The target, the bacterial chemotaxis protein CheW, had this sequence: MPVDRQFCTFLLAGHHFGVDVTSVQEIIRAQEMTRVPLTAPVVRGLINLRGQIVTALDLRRRLGLPDRPDGDPPVNVVVRTDDGAVSLLVDEIGDVLDVPESAFEQSPETLTGPARGLIRGAYKLDGRLLLILDTDRTVDLADARAPD

The starting design, a 68-residue minibinder, had this sequence: MSYKEIIEKFKEESKNEEFSEFLEYLVELYRQNENRNAIKAFRLVAKFMGPDYAELLREFIKDLEESR

In silico complex, binder last:
Amino acid sequence: MPVDRQFCTFLLAGHHFGVDVTSVQEIIRAQEMTRVPLTAPVVRGLINLRGQIVTALDLRRRLGLPDRPDGDPPVNVVVRTDDGAVSLLVDEIGDVLDVPESAFEQSPETLTGPARGLIRGAYKLDGRLLLILDTDRTVDLADARAPD
Amino acid sequence: MSYKEIIEKFKEESKNEEFSEFLEYLVELYRQNENRNAIKAFRLVAKFMGPDYAELLREFIKDLEESR
Repeated sequence: MPVDRQFCTFLLAGHHFGVDVTSVQEIIRAQEMTRVPLTAPVVRGLINLRGQIVTALDLRRRLGLPDRPDGDPPVNVVVRTDDGAVSLLVDEIGDVLDVPESAFEQSPETLTGPARGLIRGAYKLDGRLLLILDTDRTVDLADARAPD
Repeated sequence: MSYKEIIEKFKEESKNEEFSEFLEYLVELYRQNENRNAIKAFRLVAKFMGPDYAELLREFIKDLEESR
């Protein structure tokens, strides 16, 4: 039997992304957050989830994508990382997909900017690509820092 | 060192009112959420600050952990 991988999928600026479903703690729609000053714009705030403090990251900005249109609240995909729980702000939640390992491909050559270092690879699915996000790299790249 | 003393220390070191107000907020979160997840979140924020404020925040976090 082929080995399938399960991904929690979501949309950002019309592109399909996924994270390992086992990394997902929970998915939360509109959530109040407290602004964090003096950080890169990627940091959107802190969320207090029933006593768990979670850093919210603007995934569009982290990947170098255009900002979300006004009035469209993001969805919070809360993931576990080695550096603690993080909320990834995404446009829309997709399905959980089972994909065969045989569909795995290297990251597209068309990826540019910050996204190049944050995508592990891709799965080709029915005329579209599912881009797999490296969640630990998402929270760890120094090039997202605010200047002093 | 008490939480008040920690805040006063970093208020003098940073000489930045916005940073000081943020530290007061972090103390309140830490008091309300006495667990390692708060500390991890604070460390993660530091990764996205400029090097001077990141260093101050990391020292602040160390002092918080030692105050428990």

The site on CheW centred on a largely nonpolar set of strands bearing L46, I53, V54, T55 and V86. Around them lay the loop from T34 to A40, a turn at G51, a loop carrying D83, and the C-terminal stretch from V139 to D148. The binder laid its second helix along the T34 loop and its third across the strands, while the start of its fourth met the target's tail. All the structures and effects on binding described here came from computational prediction, and none from a laboratory test. Each mutant was compared with the parent sequence, meaning the best design found up to that point.

The first mutant carried F48A, at the end of the binder's third helix. The phenylalanine ring had rested against target V43, L57, V139 and A144, and its backbone had formed hydrogen bonds with A40 and A146. Our model estimated that the substitution strengthened binding, and the mutant became the parent sequence. The alanine kept those backbone bonds and touched T39 and L141. Binder L44 also reached L141 and binder V45 met V36, although binder M49 lost L38. The ring, for all its contacts, may have kept the helix from settling against the target.

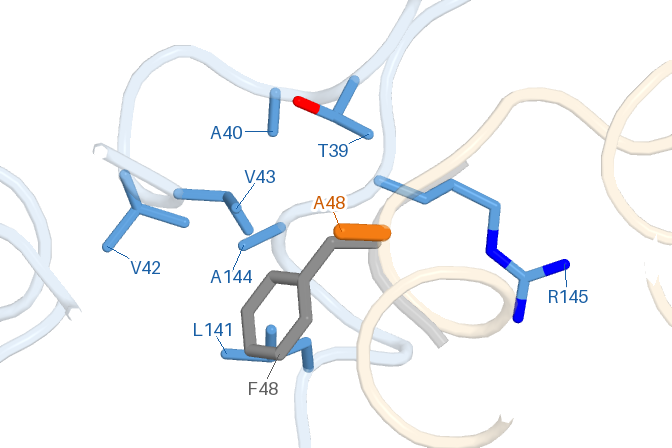
F48A is shown near target T39, A40, V43 and L141, with the old side chain in gray, the new one in orange and target residues in blue. Only one of the repeated predictions is pictured each time, with dashes for its possible hydrogen bonds; some don't hold up in repeat predictions, and the text doesn't count them.

The next mutant combined A38V+G50E+P51M. Binder A38 had lain against target I53, G50 had shared a backbone hydrogen bond with A146, and P51 had touched D148. Next to the parent sequence, this variant was predicted to bind worse, and it was set aside. The valine only grazed I53, the glutamate brushed L38 and R145 without keeping the backbone bond, and the methionine found no steady partner. All three positions had loosened their hold, so the loss could not be assigned to any one.

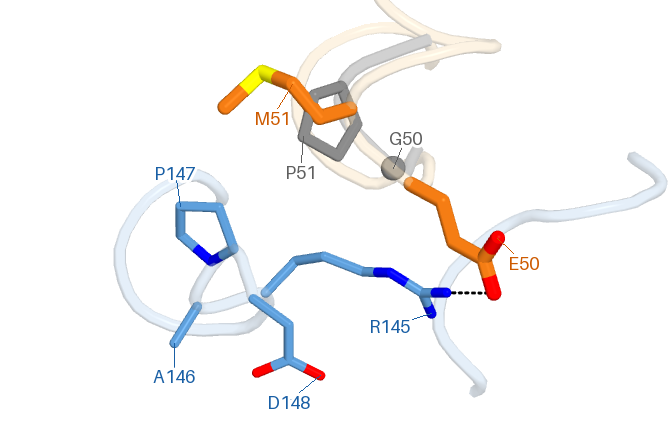
G50E and P51M are shown beside target R145, A146, P147 and D148.

In N33Y+Y53I+R68I, the binder residues replaced were a loop asparagine touching target G51, a fourth-helix tyrosine against L38, and a terminal arginine with no steady target contact. This set underperformed the parent sequence in predicted binding and was dropped. Y33 still touched G51, I53 of the binder still met L38, and position 68 remained uninvolved. The contacts did not explain the decline.

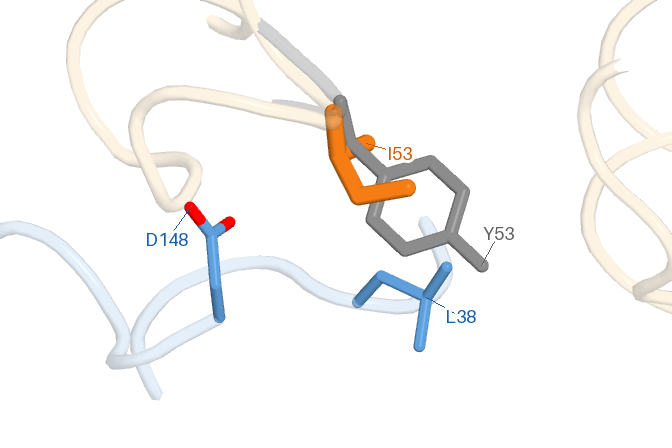
Y53I is shown with target L38 and D148.

E34D+N37S+K40R altered the start of the binder's third helix and the loop before it. E34 had made no steady target contact. N37 had touched target Q52 and hydrogen-bonded to the backbone of I53, and K40 had lain against D83 and G84. With these substitutions, affinity was expected to increase, and all three passed into the parent sequence. D34 formed a backbone-to-backbone hydrogen bond with G51, S37 kept the bond to I53 while also packing against that residue, and R40 bonded to the backbone of D82. Nearby, binder N33 gained a hydrogen bond to N48 and contact with I53, and binder A41 reached V54. Shorter side chains at 34 and 37 may have let this corner approach the strands more closely, but no substitution was tested alone.

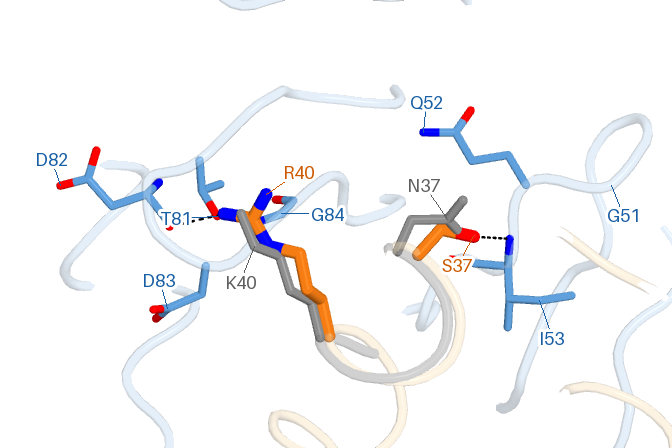
K40R and N37S are shown with target Q52, I53, D82, D83 and G84.

N33Y was then made by itself, replacing the binder asparagine that now bonded to target N48 and touched G51 and I53. Our model estimated that binding was essentially unchanged, and the parent sequence stood. The tyrosine preserved these contacts and added packing on N48, while binder A41 lost V54. The loop seemed to have room for a ring. This cast suspicion on Y53I or R68I in the earlier combination, although the background had since changed.

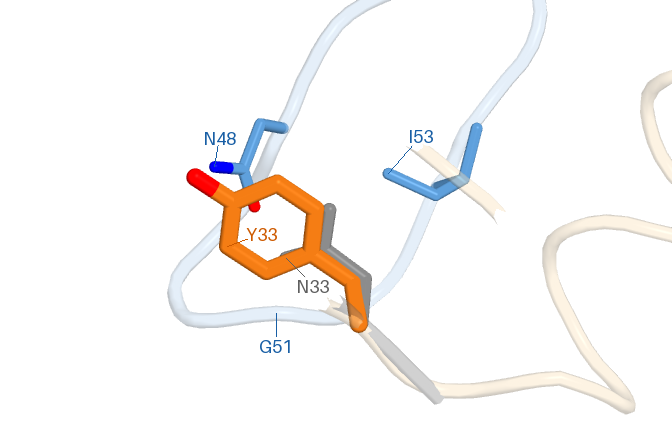
N33Y is shown with target N48, G51 and I53.

L44H placed a polar ring in the middle of the binder's third helix, where leucine had packed against target T55, V86, V139 and L141. The variant was predicted to bind about as well as the parent sequence, and leucine was retained. Histidine hydrogen-bonded to T55 and the backbone of V139, and it touched L57, V86 and L141. Elsewhere, binder F22 lost L46, R40 lost G84, and A41 lost a backbone bond to T55. The new bonds probably did no more than offset these losses and the cost of taking a polar group out of water.

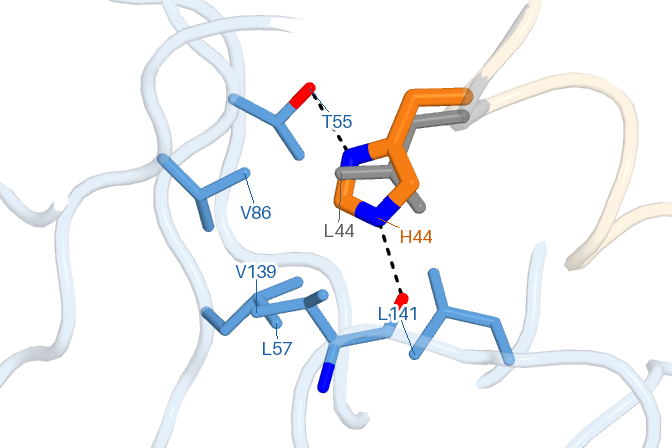
L44H is shown among target T55, L57, V86, V139 and L141.

F42L changed a residue of the binder's third helix that had only grazed target L46. In predicted binding the mutant fell below the parent sequence, and it was discarded. Leucine grazed L46 just as lightly, but contacts shifted farther away. Binder E18 lost its salt bridge with R35 and its contact with P37, and F19 left L38, while binder S14 and N16 moved against that target loop. The phenylalanine may have served mainly to support the binder's own fold and position its second helix.

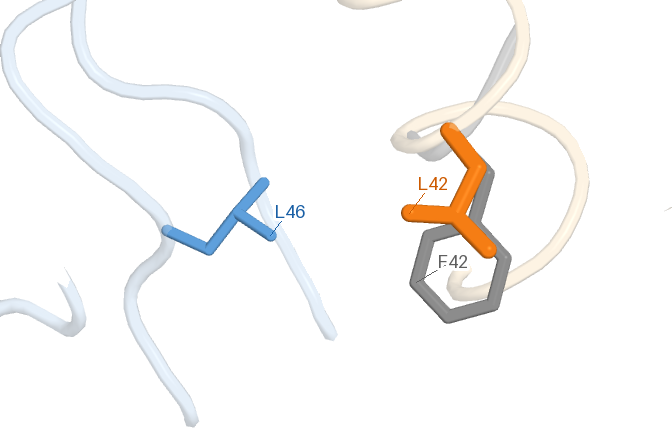
F42L is shown beside target L46.

R40N+A41F+Y53V came next. Binder R40 had bonded to the backbone of target D82 and touched G84. A41 had sat against I53 and V54 with a backbone bond to T55, and Y53 had rested on L38. Affinity was expected to fall sharply with this combination, which was not kept. N40 touched only D83, and V53 still met L38. F41 spread across V36, L46, I53 and T55 but lacked the backbone bond, while binder A38 lost I53 and L44 lost V86. A large ring in so close a fit could have wedged the helix away from the strands, though the other two substitutions may have shared the blame.

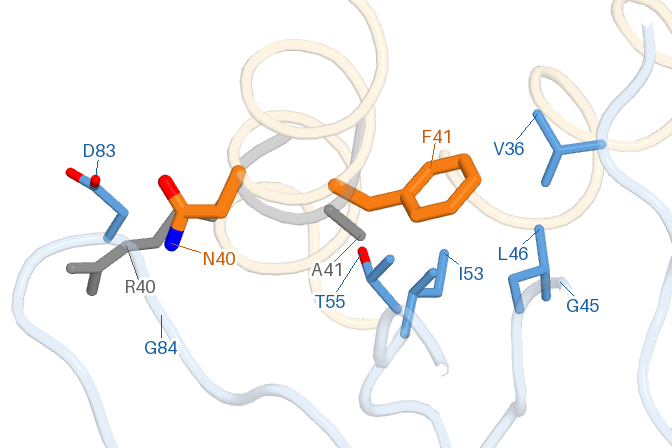
A41F and R40N are shown with target V36, L46, I53, T55, D83 and G84.

S37H replaced the binder serine that packed against target Q52 and I53 and bonded to the I53 backbone. Our model estimated that it weakened binding, so serine stayed. Histidine touched only Q52, and the neighbouring hydrogen bonds, from binder N33 to N48 and from D34 to G51, disappeared too. Asparagine and serine had both reached the I53 backbone, which suggested that the position suited a compact polar group and that the ring pushed the whole corner outward.

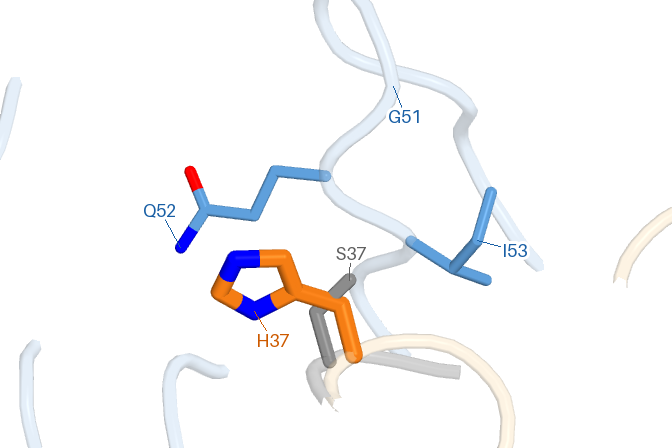
S37H is shown with target G51, Q52 and I53.

Y25D lay in the binder's second helix, where tyrosine had both packed against target T34 and hydrogen-bonded to it. Next to the parent sequence, this variant was predicted to bind better, and it became the new parent. Aspartate kept the contact with T34 but not the bond. Binder L29 now reached T34 and L46, and F42 settled onto L46, although F22 lost L46 and L44 lost V139. With no salt bridge appearing, the gain probably owed more to the removal of bulk than to the new charge.

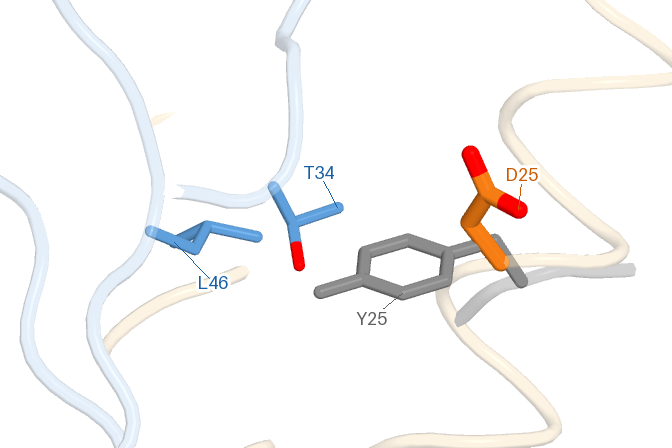
Y25D is shown with target T34 and L46.

Y30F+N33G+I39L joined two binder positions without steady target contacts to N33, which bonded to target N48 and touched G51 and I53. The set roughly matched the parent sequence in predicted binding and was not adopted. F30 and L39 stayed out of the interface, and glycine only skimmed G51 and I53. Binder Q32 took over the hydrogen bond to N48, perhaps compensating for the missing side chain, while L44 lost V86.

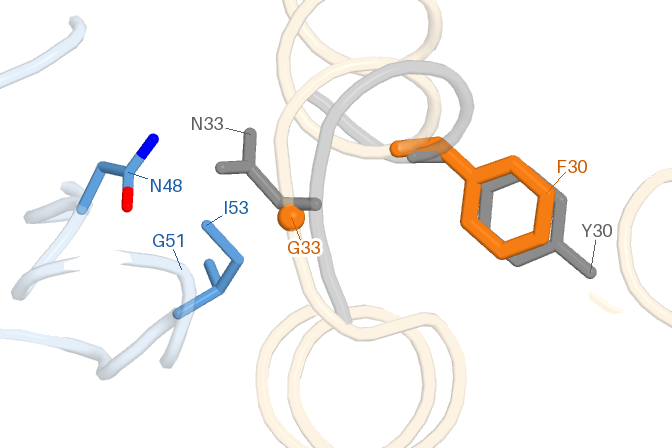
N33G and Y30F are shown with target N48, G51 and I53.

N33G was also made alone, removing the same asparagine from target N48, G51 and I53. Affinity was expected to stay about level, and the parent sequence was kept. Glycine again made only glancing contact, and binder Q32 again bonded to N48. Position 33 had thus tolerated both a large ring and no side chain at all, possibly because the bond to N48 survived either way.

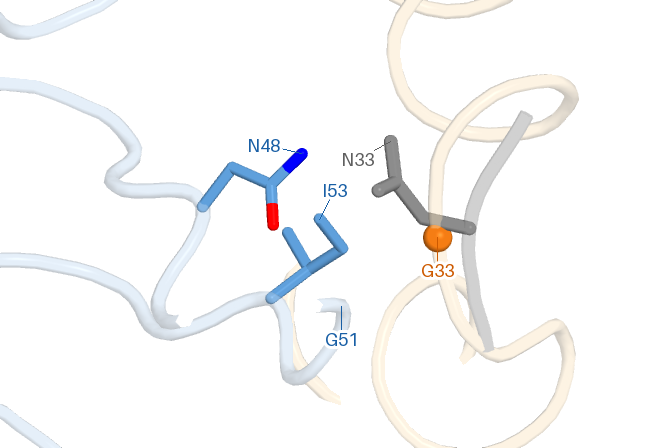
N33G is shown with target N48, G51 and I53.

D52R reversed a charge in the binder's fourth helix, where aspartate had lain in slight contact with the like-charged target D148. Our model estimated no appreciable change in binding, and the substitution was left out. Position 52 formed a hydrogen bond to D148 through its backbone, but no salt bridge. The target's terminal residue was probably too exposed or mobile to reward an opposite charge.

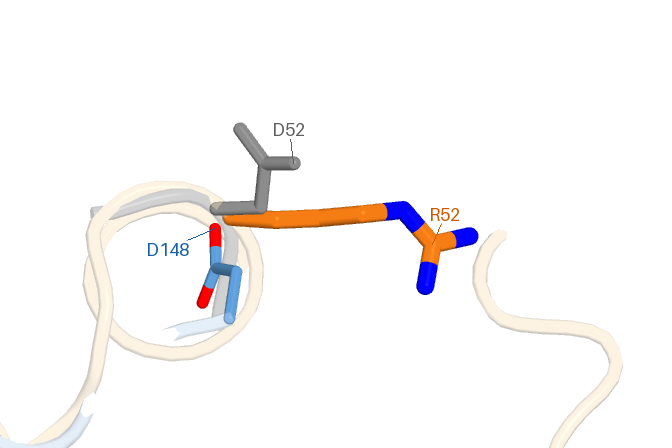
D52R is shown beside target D148.

F22S+N33Y+L44F touched three parts of the interface. Binder F22 had covered target V36 and P37, N33 had bonded to N48 beside G51 and I53, and L44 had packed against T55, V86 and L141. Compared with the parent sequence, the variant was predicted to bind worse, and it was not carried forward. Serine retained only P37, and tyrosine packed on N48 without the hydrogen bond. F44 added L57 and V139, yet binder R40 lost G84, A41 lost V54 and M49 lost L38. Since N33Y alone had been neutral in an earlier parent, the uncovering of V36 or crowding at position 44 seemed the likelier cause.

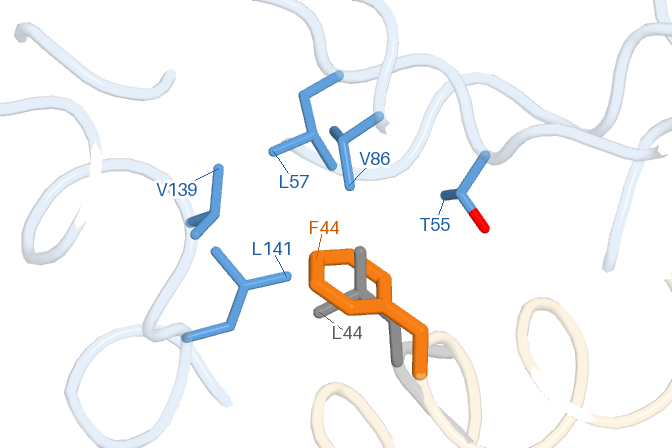
L44F is shown among target T55, L57, V86, V139 and L141.

K47R exchanged one basic residue for another late in the binder's third helix, where lysine had formed a salt bridge with target D83. The mutant stood about even with the parent sequence in predicted binding, and lysine remained. Arginine kept the bridge and added a backbone hydrogen bond to R145. Either positive side chain appeared to satisfy D83.

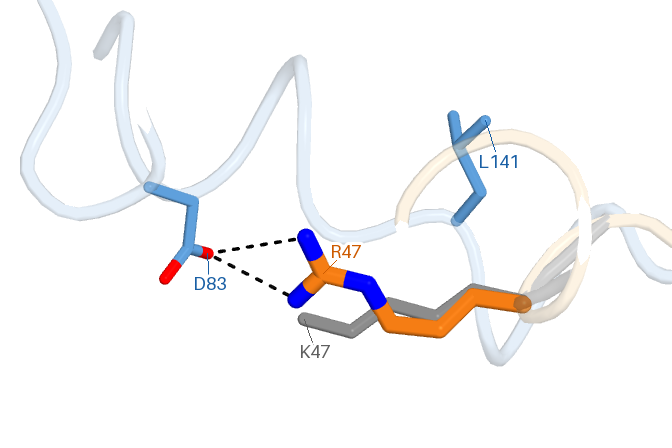
K47R is shown with target D83 and L141.

G50S added a side chain in the loop after the binder's third helix, where glycine by now only brushed target L38, A146, P147 and D148. With this substitution, affinity was expected to hold steady, and the parent sequence was unchanged. Serine rested against D148 to no evident benefit. The loop apparently did not require glycine, although this said little about the larger, charged glutamate tried earlier.

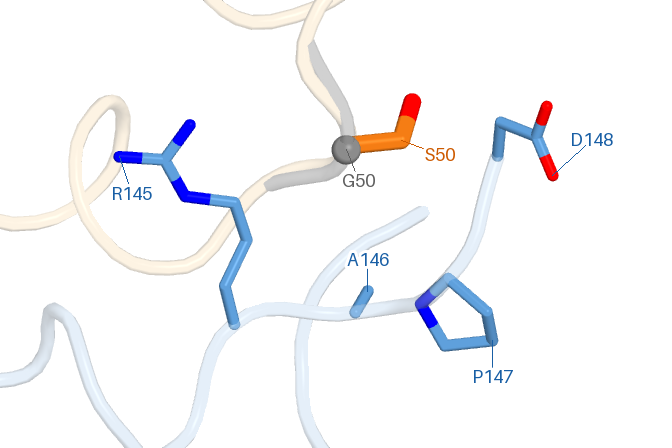
G50S is shown beside target R145, A146, P147 and D148.

The best design overall carried Y25D+E34D+N37S+K40R+F48A. It was predicted to bind far better than the starting design, with a confidently modelled interface.

Its sequence was: MSYKEIIEKFKEESKNEEFSEFLEDLVELYRQNDNRSAIRAFRLVAKAMGPDYAELLREFIKDLEESR

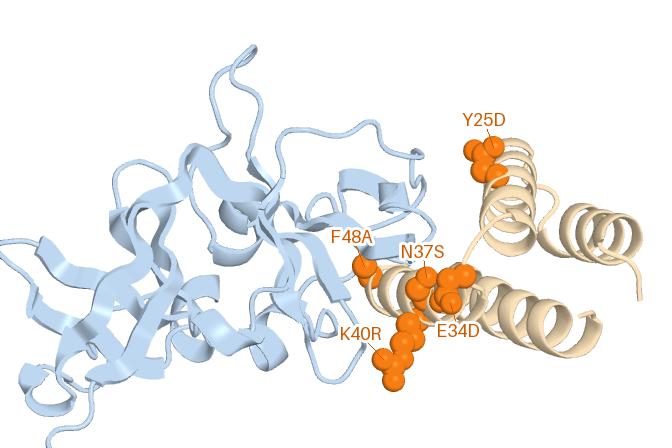
The final complex is shown with the target in pale blue, the binder in pale orange and the side chains that differ from the start as orange spheres.

The predictions favored a binder whose third helix lay close against the strands of CheW, with small residues at the tightest points. These were serine at 37, bonding to the backbone of target I53, alanines at 38 and 41 over I53 and V54, and alanine at 48, whose backbone bonded to A40 and A146. A short side chain at 25 was also preferred, apparently letting binder L29 and F42 reach target L46. Around this close fit, the best design placed L44 against target T55, V86 and L141, and covered the V36 to L38 stretch with F19, F22, V45, M49 and Y53. Its polar anchors were E18 opposite target R35, a basic residue at 47 opposite D83, R40 beside the same loop, and the backbone of D34 against G51.

The predictions argued against rings at binder positions 25, 37 and 48 and against replacing F42 with leucine. Less certainly, because these changes came only in combinations, they disfavored bulk at 41 and smaller residues at 22 or 53. Position 33 was permissive, and added contacts with the target's tail from 47, 50 or 52 brought no predicted gain. In these models, room for the helices to sit snugly on CheW seemed to matter more than the reach of any one side chain.